A tryptophan, its broad indole ring projecting from a strand, marks the binding site on this DUF2487 family protein from Bacillaceae. Beyond it run a loop rich in proline and aliphatic residues and a helix bearing tyrosine, valine, glutamate and glutamines.

Target sequence: MRWSTEDIPSFVKERQYVDTVLLPLLPVEFGDGIRQSAAMTEFITVMTAELEKQFRGRILLAPSYTYLAADEESRPSSEELNKWIESMKKEKLKHIILLTADSSWKKAEHDLDAFLIWMPLVPLENLEASYKKQVISEQIKQLLPVIMDIWKKEGNS

The starting design was a three-helix minibinder of 66 residues: NIVREIIKTFFIILRLFTNETEEELRRKAPELMEALAEANGVDIDEYEEEFEQAIDDAVAYILRNQ

Here is the predicted structure of the unmutated complex.
């Protein structure tokens, strides 16, 4: 289910089958890190869109969690992100999956009330268009068993 | 940890270059590794041996399976 006026009516009708939120985490920089920030947005946006297609009927793809990341003081805390996760869990969305290429979240992983999936940034702008789709497909195949294991555990671990 | 994940991602992508000659793989593989390392903030020179070994292993694997 996408976060759109087209899909949300179906989510409301089929809510009992949609137990998982996919939340993209997107760092934003306007200075020296702007190119990497844009590359992360492109890569994670495509990855989460394709994951939603793969698991359509079970996954709600939420709007991205987008934050200033130029310095540590600008970054949201794990406590701030957990407010979003809490809101989702109150609505009986059992599995919360965070997907990012921002490695700064790895040090906070144990404080997050969700499953963090970190993956290396693949700079899609460096790929020929003919290979881009194949690369995304192979990266999706690597994530499938990770997501399946989250569902086998029947909760956050 | 990040270096291992970069090497894994490198191999997954490089194996899509089917029907390439050894010369083409040897030219493209370092370029791909550099792009991945730079994108993830990893200094290639710090891990030169690991990346060179990964390139050699990947090229050998691909050529053997053509």
């Amino acid at each position: 289910m996408r976060w759109s006026t087209e899909d949300i009516p179906s989510f409301v009708k089929e809510r009992q089958y949609v137990d998982t939120v996919l939340l993209p985490l997107l760092p934003v920089e306007f200075g020296d890190g702007i190119r990497q920030s844009a590359a992360m947005t492109e890569f994670i946006t495509v990855m989460t869109a394709e994951l939603e297609k793969q698991f359509r009927g079970r996954i709600l793809l939420a709007p991205s969690y987008t934050y200033l990341a130029a310095d540590e003081e600008s970054r949201p805390s794990s406590e701030e992100l957990n407010k979003w996760i809490e809101s989702m869990k109150k609505e009986k969305l059992k599995h919360i999956i965070l997907l990012t290429a921002d490695s700064s979240w790895k040090k906070a992983e144990h404080d997050l009330d969700a499953f963090l999936i970190w993956m290396p940034l693949v700079p899609l702008e460096n790929l020929e268009a003919s290979y881009k789709k194949q690369v995304i497909s192979e990266q999706i195949k690597q994530l499938l068993p990770v997501i399946m294991d989250i569902w086998k555990k029947e909760g956050n671990s | 940890n990040i270096v291992r994940e970069i090497i894994k991602t490198f191999f997954i992508i490089l194996r899509l270059f089917t029907n390439e000659t050894e010369e083409e793989l040897r030219r493209k593989a370092p370029e791909l590794m550099e792009a991945l390392a730079e994108a993830n903030g990893v200094d290639i020179d710090e891990y030169e041996e690991e990346f060179e070994q990964a390139i050699d292993d990947a090229v050998a694997y691909i050529l053997r399976n053509q």

All structures were computed, and each verdict on binding was a prediction drawn from a modeled interface, with nothing measured.

On the binder's first helix, Ile2 and Glu5 lay against target Trp118, while Ile12, Ile13, Arg15 and Leu16 met the target helix around Val135 and Glu138. In the following loop, binder Phe17 touched target Tyr131. Leu36, Ala39 and Asn40 of the binder's second helix covered the target loop from Pro120 to Pro123. Each trial made substitutions in the best binder so far, called the reference.

## Trial 1: Positions 17 and 35

Together, F17Y and A35M were predicted to be helpful, and the variant became the reference. Binder Tyr17 rested on target Tyr131, as phenylalanine had. In the second helix, Ala35 had only grazed target Pro123 and Asn126, whereas methionine packed against both and reached Leu127. The longer nonpolar side chain plausibly covered more of the loop, although the substitutions were not tested separately.

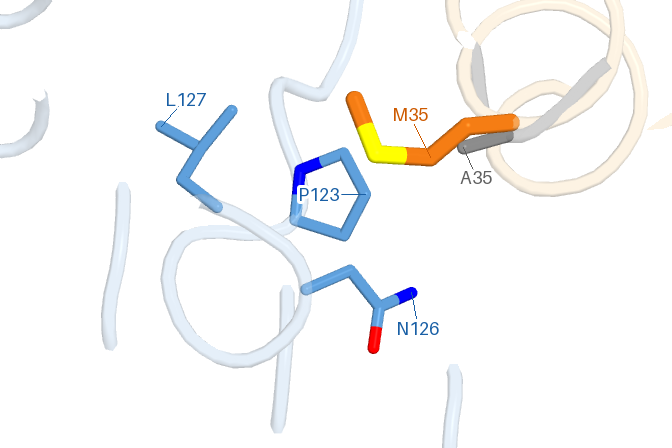
A35M beside target Pro123, Asn126 and Leu127, with the old side chain gray, the new one orange and target residues blue. In every panel, a dashed line is a polar contact in that particular model; only those that persist from model to model count as bonds in the text.

## Trial 2: Positions 15 and 39

The variant with R15D and A39Q underperformed the reference in silico. Binder Arg15 had formed a salt bridge with target Glu138, but aspartate, shorter and negatively charged, found no lasting partner. Gln39 kept alanine's backbone hydrogen bond to target Gln36 and its contacts with Leu121 and Pro123. Elsewhere, binder Met35 lost target Leu127, and binder Ile6 gained target Pro120. Either the charge reversal or the added bulk beside the loop could have been responsible.

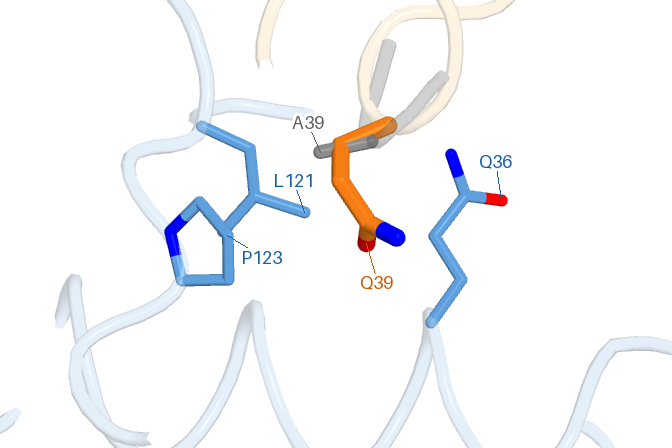
A39Q with target Gln36, Leu121 and Pro123.

## Trial 3: Positions 16 and 40

With L16V and N40I, predicted binding was far weaker. The binder could not be placed reliably, so only the old contacts offered clues. Leu16 had lain against target Gln134, Val135 and Glu138. Asn40 had packed against target Pro120 and Leu121 and hydrogen-bonded to the Leu121 backbone. An isoleucine side chain cannot make that bond, but this trial alone could not assign the blame.

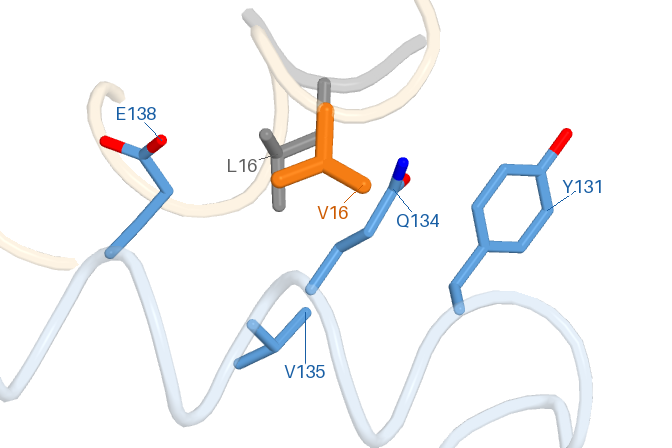
L16V with target Tyr131, Gln134, Val135 and Glu138.

## Trial 4: Positions 11 and 17

F11K and Y17F were predicted to be harmless, and the reference was retained. Position 11 had no lasting target contact with either residue, and Phe17 still met target Tyr131. The tyrosine hydroxyl thus seemed dispensable, pointing tentatively to Met35 as the source of the gain in trial 1. The salt bridge from binder Arg15 to target Glu138 also disappeared without evident cost.

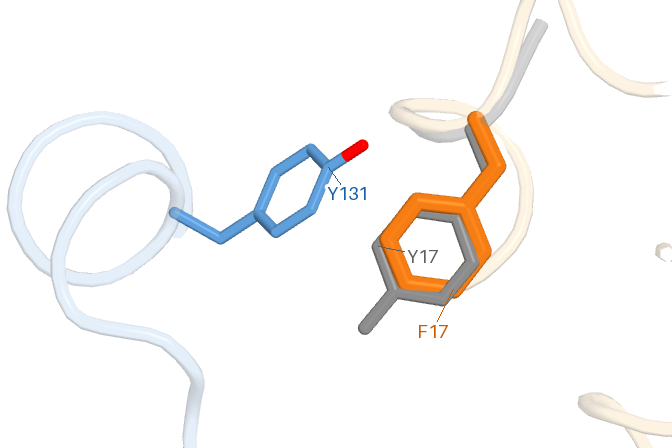
Y17F next to target Tyr131.

## Trial 5: Positions 2, 5, 16 and 36

Combining I2A, E5F, L16Y and L36F made the design much less likely to bind, by the model. Ala2 and Phe5 still touched target Trp118. Tyr16 hydrogen-bonded to target Glu138 but left Val135, and Phe36 reached target Pro123 as well as Val122. Binder Ile6 and Thr9 gained contacts around target Pro120, while binder Ile12, Arg15 and Met35 lost target Gln142, Glu138 and Pro123, respectively. The new aromatic rings may have shifted the binder into a poorer fit.

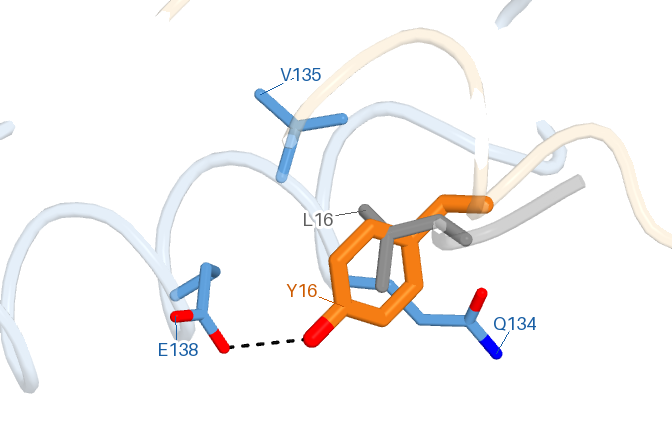
L16Y with target Gln134, Val135 and Glu138.

## Trial 6: Positions 13, 17, 39 and 40

The set I13V, Y17N, A39V and N40Y was predicted to be very harmful, and no dependable bound arrangement emerged. The first two substitutions shrank side chains that had covered target Val122, Val135 and Tyr131. The others added bulk beside target Leu121 and removed the amide that had bonded to its backbone. Lost packing, crowding and the missing bond were all possible causes.

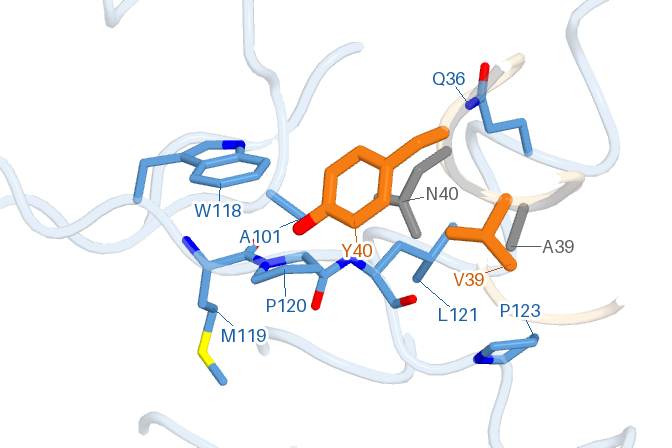
N40Y and A39V laid onto the reference pose, near target Gln36, Trp118, Pro120, Leu121 and Pro123.

## Trial 7: Positions 12 and 16

I12T with L16V outperformed the reference in silico, and both were carried forward. Thr12 kept isoleucine's contact with target Gln142 but gave up Glu138. Val16 retained leucine's partners and added target Tyr131. Smaller side chains may have let the helices settle together, even though binder Glu20 now approached the like-charged target Glu128. The presence of L16V here made N40I the likelier cause of the loss in trial 3.

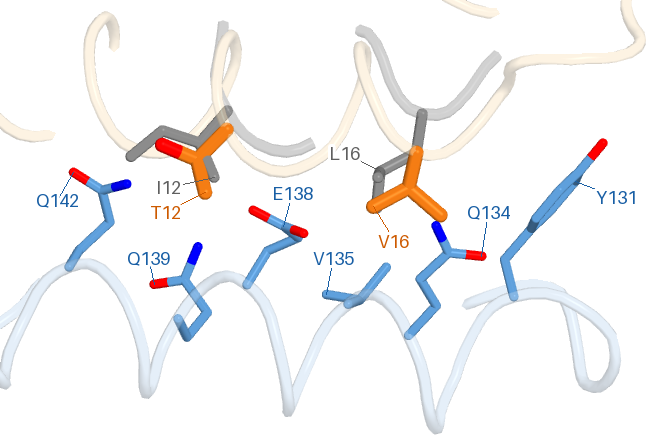
L16V and I12T facing target Tyr131, Gln134, Val135, Glu138, Gln139 and Gln142.

## Trial 8: Positions 35 and 40

After M35L and N40I, predicted binding was much weaker, and the model gave no trustworthy placement. In the reference, Met35 had spanned target Pro123, Asn126 and Leu127, and Asn40 had bonded to the backbone of target Leu121. Leucine preserved the nonpolar character of position 35, so suspicion again fell on the loss of asparagine.

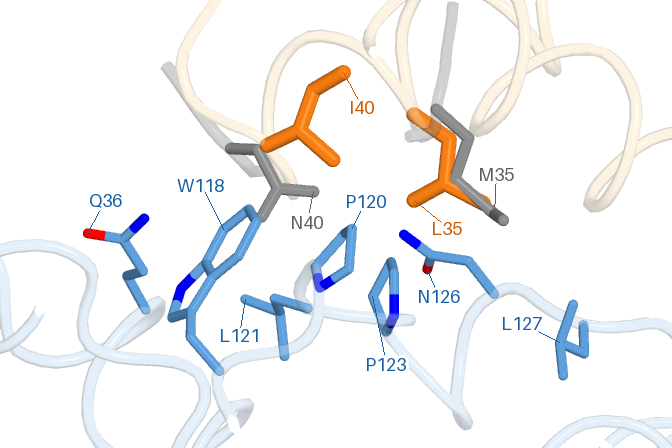
N40I and M35L superimposed on the reference pose, along target Pro120, Leu121, Pro123, Asn126 and Leu127.

## Trial 9: Positions 16 and 35

V16E and M35L left the design about as likely to bind, by the model, and were not kept. Glu16 touched target Gln134 and Glu138, bringing like charges together and losing Tyr131 and Val135. Leu35 held target Pro123 and Asn126 but not Leu127. The contacts did not explain why this cost so little. Tolerance of M35L here further implicated N40I in trial 8.

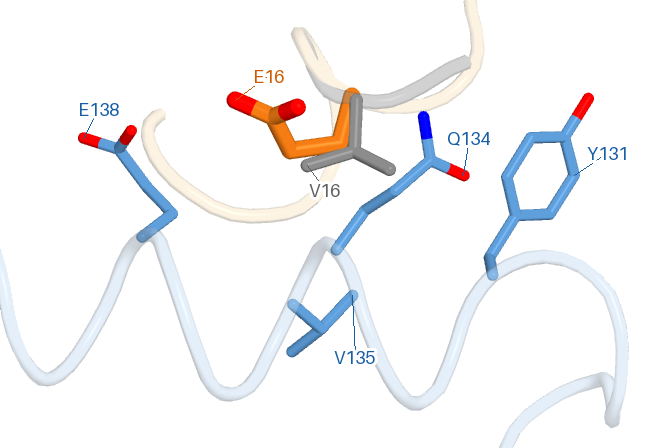
V16E among target Tyr131, Gln134, Val135 and Glu138.

## Trial 10: Positions 17 and 40

Pairing Y17F with N40I gave a variant that greatly underperformed in silico, with no credible docked structure. Phenylalanine had already stood in for binder Tyr17 against target Tyr131 in trial 4, leaving N40I as the probable cause. A backbone polar group covered by an interface needs a hydrogen-bonding partner to replace water, and isoleucine could offer target Leu121 none.

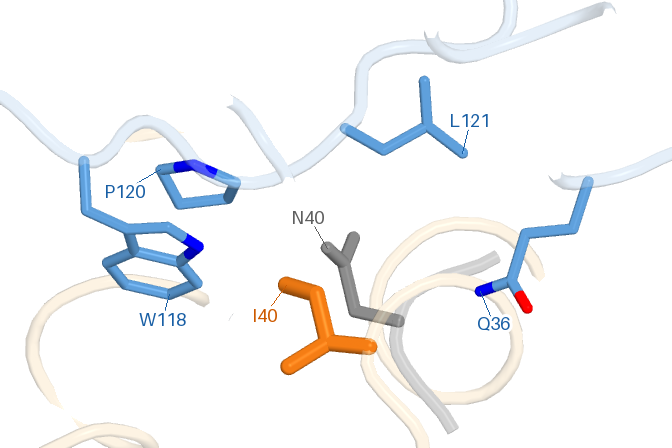
N40I near target Gln36, Trp118, Pro120 and Leu121.

## Trial 11: Positions 29 and 62

A29G and I62V were predicted to be harmless, and the reference stood. These positions, in the binder's second and third helices, made no persistent contact with the target before or after. Glycine often destabilizes a helix, but no such penalty was apparent in the binding prediction.

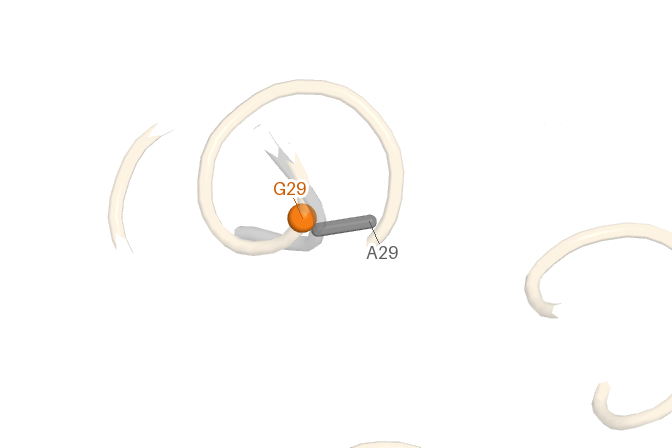
A29G, with no target residue close enough to be drawn.

## Trial 12: Positions 5, 13, 16 and 35

A variant carrying E5D, I13M, V16I and M35I performed about level with the reference in silico and was set aside. Asp5 added a salt bridge to target Lys106, and Met13 a backbone hydrogen bond to target Tyr131. However, Ile16 lost target Glu138, and Ile35 retained only target Pro123. Binder Glu20 and Lys28 also lost their interactions around target Glu128 and Tyr131. Gains and losses may have canceled.

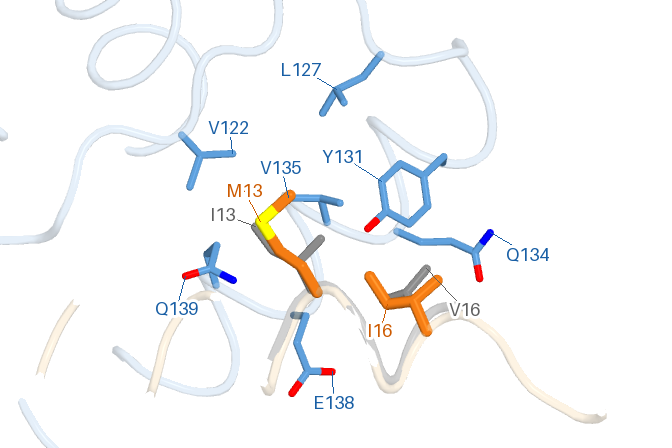
V16I and I13M with target Val122, Tyr131, Gln134, Val135 and Glu138.

## Trial 13: Positions 5 and 12

E5K and T12S left predicted binding essentially unchanged, so neither was adopted. Lys5 lay on target Trp118 and Pro120 just as glutamate had, suggesting that the side chain's carbon atoms mattered more than its charge. Ser12 kept the contact with target Gln142 and hydrogen-bonded to Gln139, consistent with a small hydroxyl residue suiting these amides.

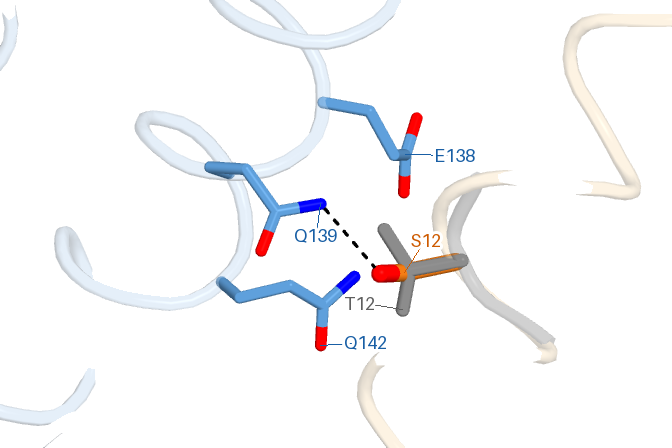
T12S beside target Glu138, Gln139 and Gln142.

## Trial 14: Positions 5, 24, 44 and 62

With E5D, E24Q, I44V and I62V, predicted binding was stronger, and all four entered the reference. The shorter Asp5 stayed on target Trp118 but released Pro120, which binder Thr9 now touched. Binder Met35 lost target Leu127. Positions 24, 44 and 62 had no stable target contact in either form. The contacts did not clearly explain the gain, and E5D and I62V had each appeared in a neutral variant, so no single substitution could be credited.

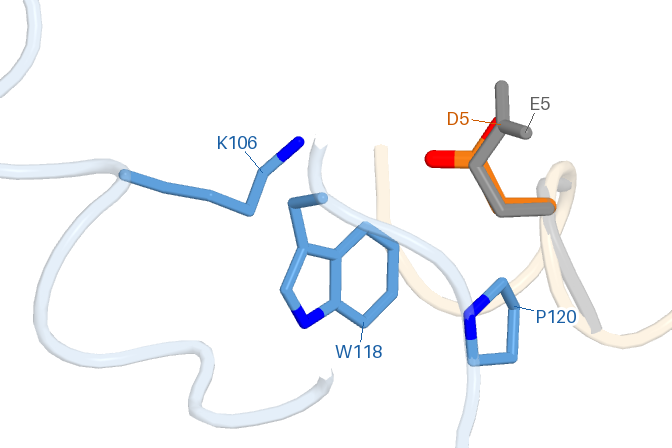
E5D with target Lys106, Trp118 and Pro120.

## Trial 15: Positions 33 and 52

The pair M33I and E52Q was predicted to be harmless but did not displace the reference. Neither position, in the second and third helices respectively, engaged the target before or after. The contact between binder Thr9 and target Pro120 vanished, suggesting that it contributed little by itself.

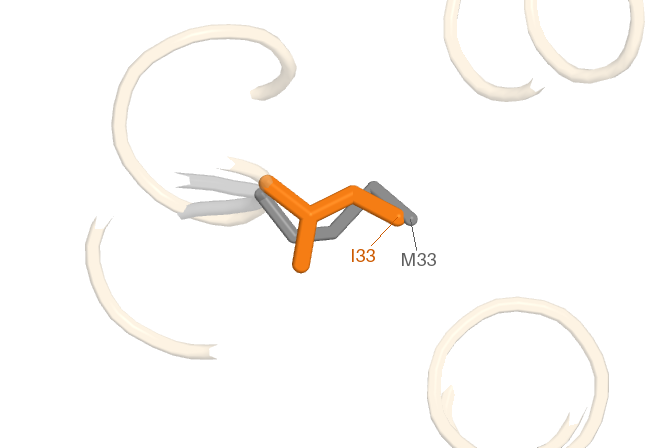
M33I, with no target residue near enough to appear.

## Trial 16: Positions 20 and 58

E20L and A58G made the design neither more nor less likely to bind, by the model, and the reference remained. In the binder's loop, Glu20 had packed against and hydrogen-bonded to target Tyr131 while lying near Glu128. Leucine only brushed Tyr131, perhaps trading that bond for relief of charge repulsion. Position 58 stayed out of contact. Binder Tyr17 gained a hydrogen bond to target Glu128, binder Met35 regained target Leu127, and binder Arg15 lost its salt bridge.

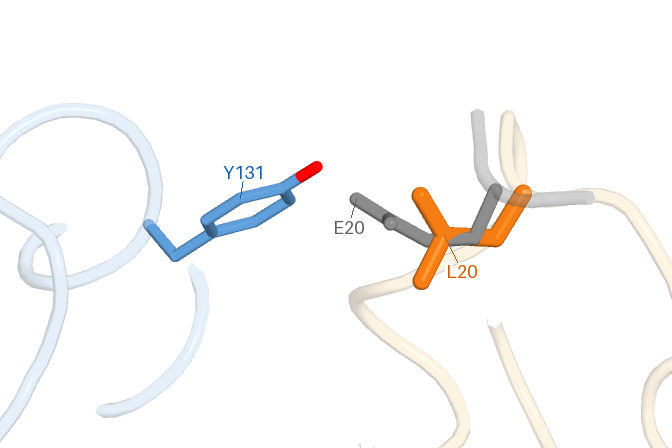
E20L next to target Tyr131.

## Trial 17: Positions 6, 9, 12 and 40

Together, I6W, T9I, T12K and N40F were predicted to be severely harmful, and the binder's position became uncertain. Ile6 had skimmed target Pro120, Thr9 had packed against it, and Thr12 in this reference had hydrogen-bonded to target Gln139. Larger residues may have crowded these sites. Phe40 also lacked the amide that had engaged target Leu121, as did every variant that could not be placed.

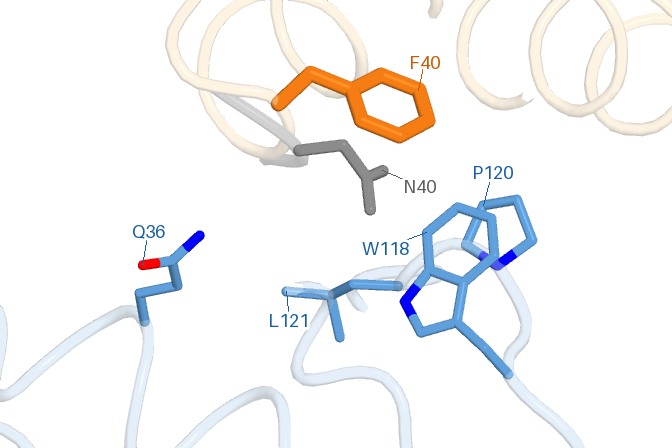
N40F laid onto the reference pose, near target Gln36, Trp118, Pro120 and Leu121.

## What the target wants from a binder

The best design came from trial 14 and far outperformed the start in silico. It carried E5D, I12T, L16V, F17Y, E24Q, A35M, I44V and I62V, and its interface was modeled with confidence.

Final sequence: NIVRDIIKTFFTILRVYTNETEEQLRRKAPELMEMLAEANGVDVDEYEEEFEQAIDDAVAYVLRNQ

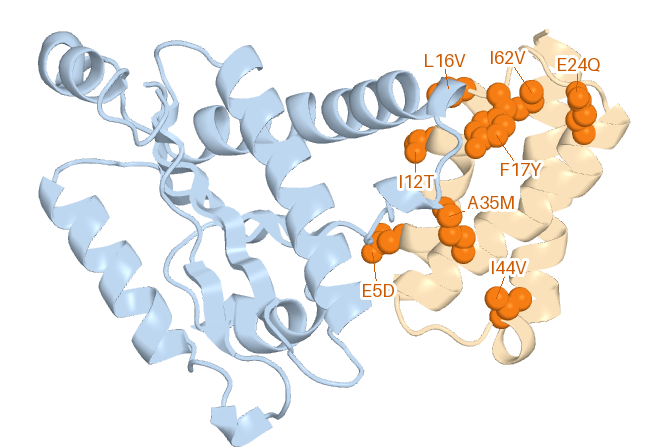
The whole final complex, with the target pale blue, the binder pale orange and side chains that differ from the start as orange spheres.

Above all, the predictions favored keeping binder Asn40, whose compact amide bonded to the backbone of target Leu121. Every variant with isoleucine, tyrosine or phenylalanine there fared far worse, although each also carried other substitutions. Around this apparent anchor, the favored designs covered the target loop with nonpolar side chains: Ile13, Leu36, a small Ala39, and methionine at position 35, where leucine and isoleucine were also tolerated.

Along the target helix, the predictions favored a small hydroxyl residue at binder position 12 together with valine at 16, though isoleucine and glutamate at 16 appeared in neutral variants. Either tyrosine or phenylalanine at 17 served against target Tyr131. Binder Ile2 and residue 5 covered target Trp118, with either charge accepted at 5. The salt bridge from binder Arg15 seemed dispensable.

Besides replacement of Asn40, the predictions disfavored aspartate at 15 combined with glutamine at 39, and the addition of several bulky side chains to the binding face at once.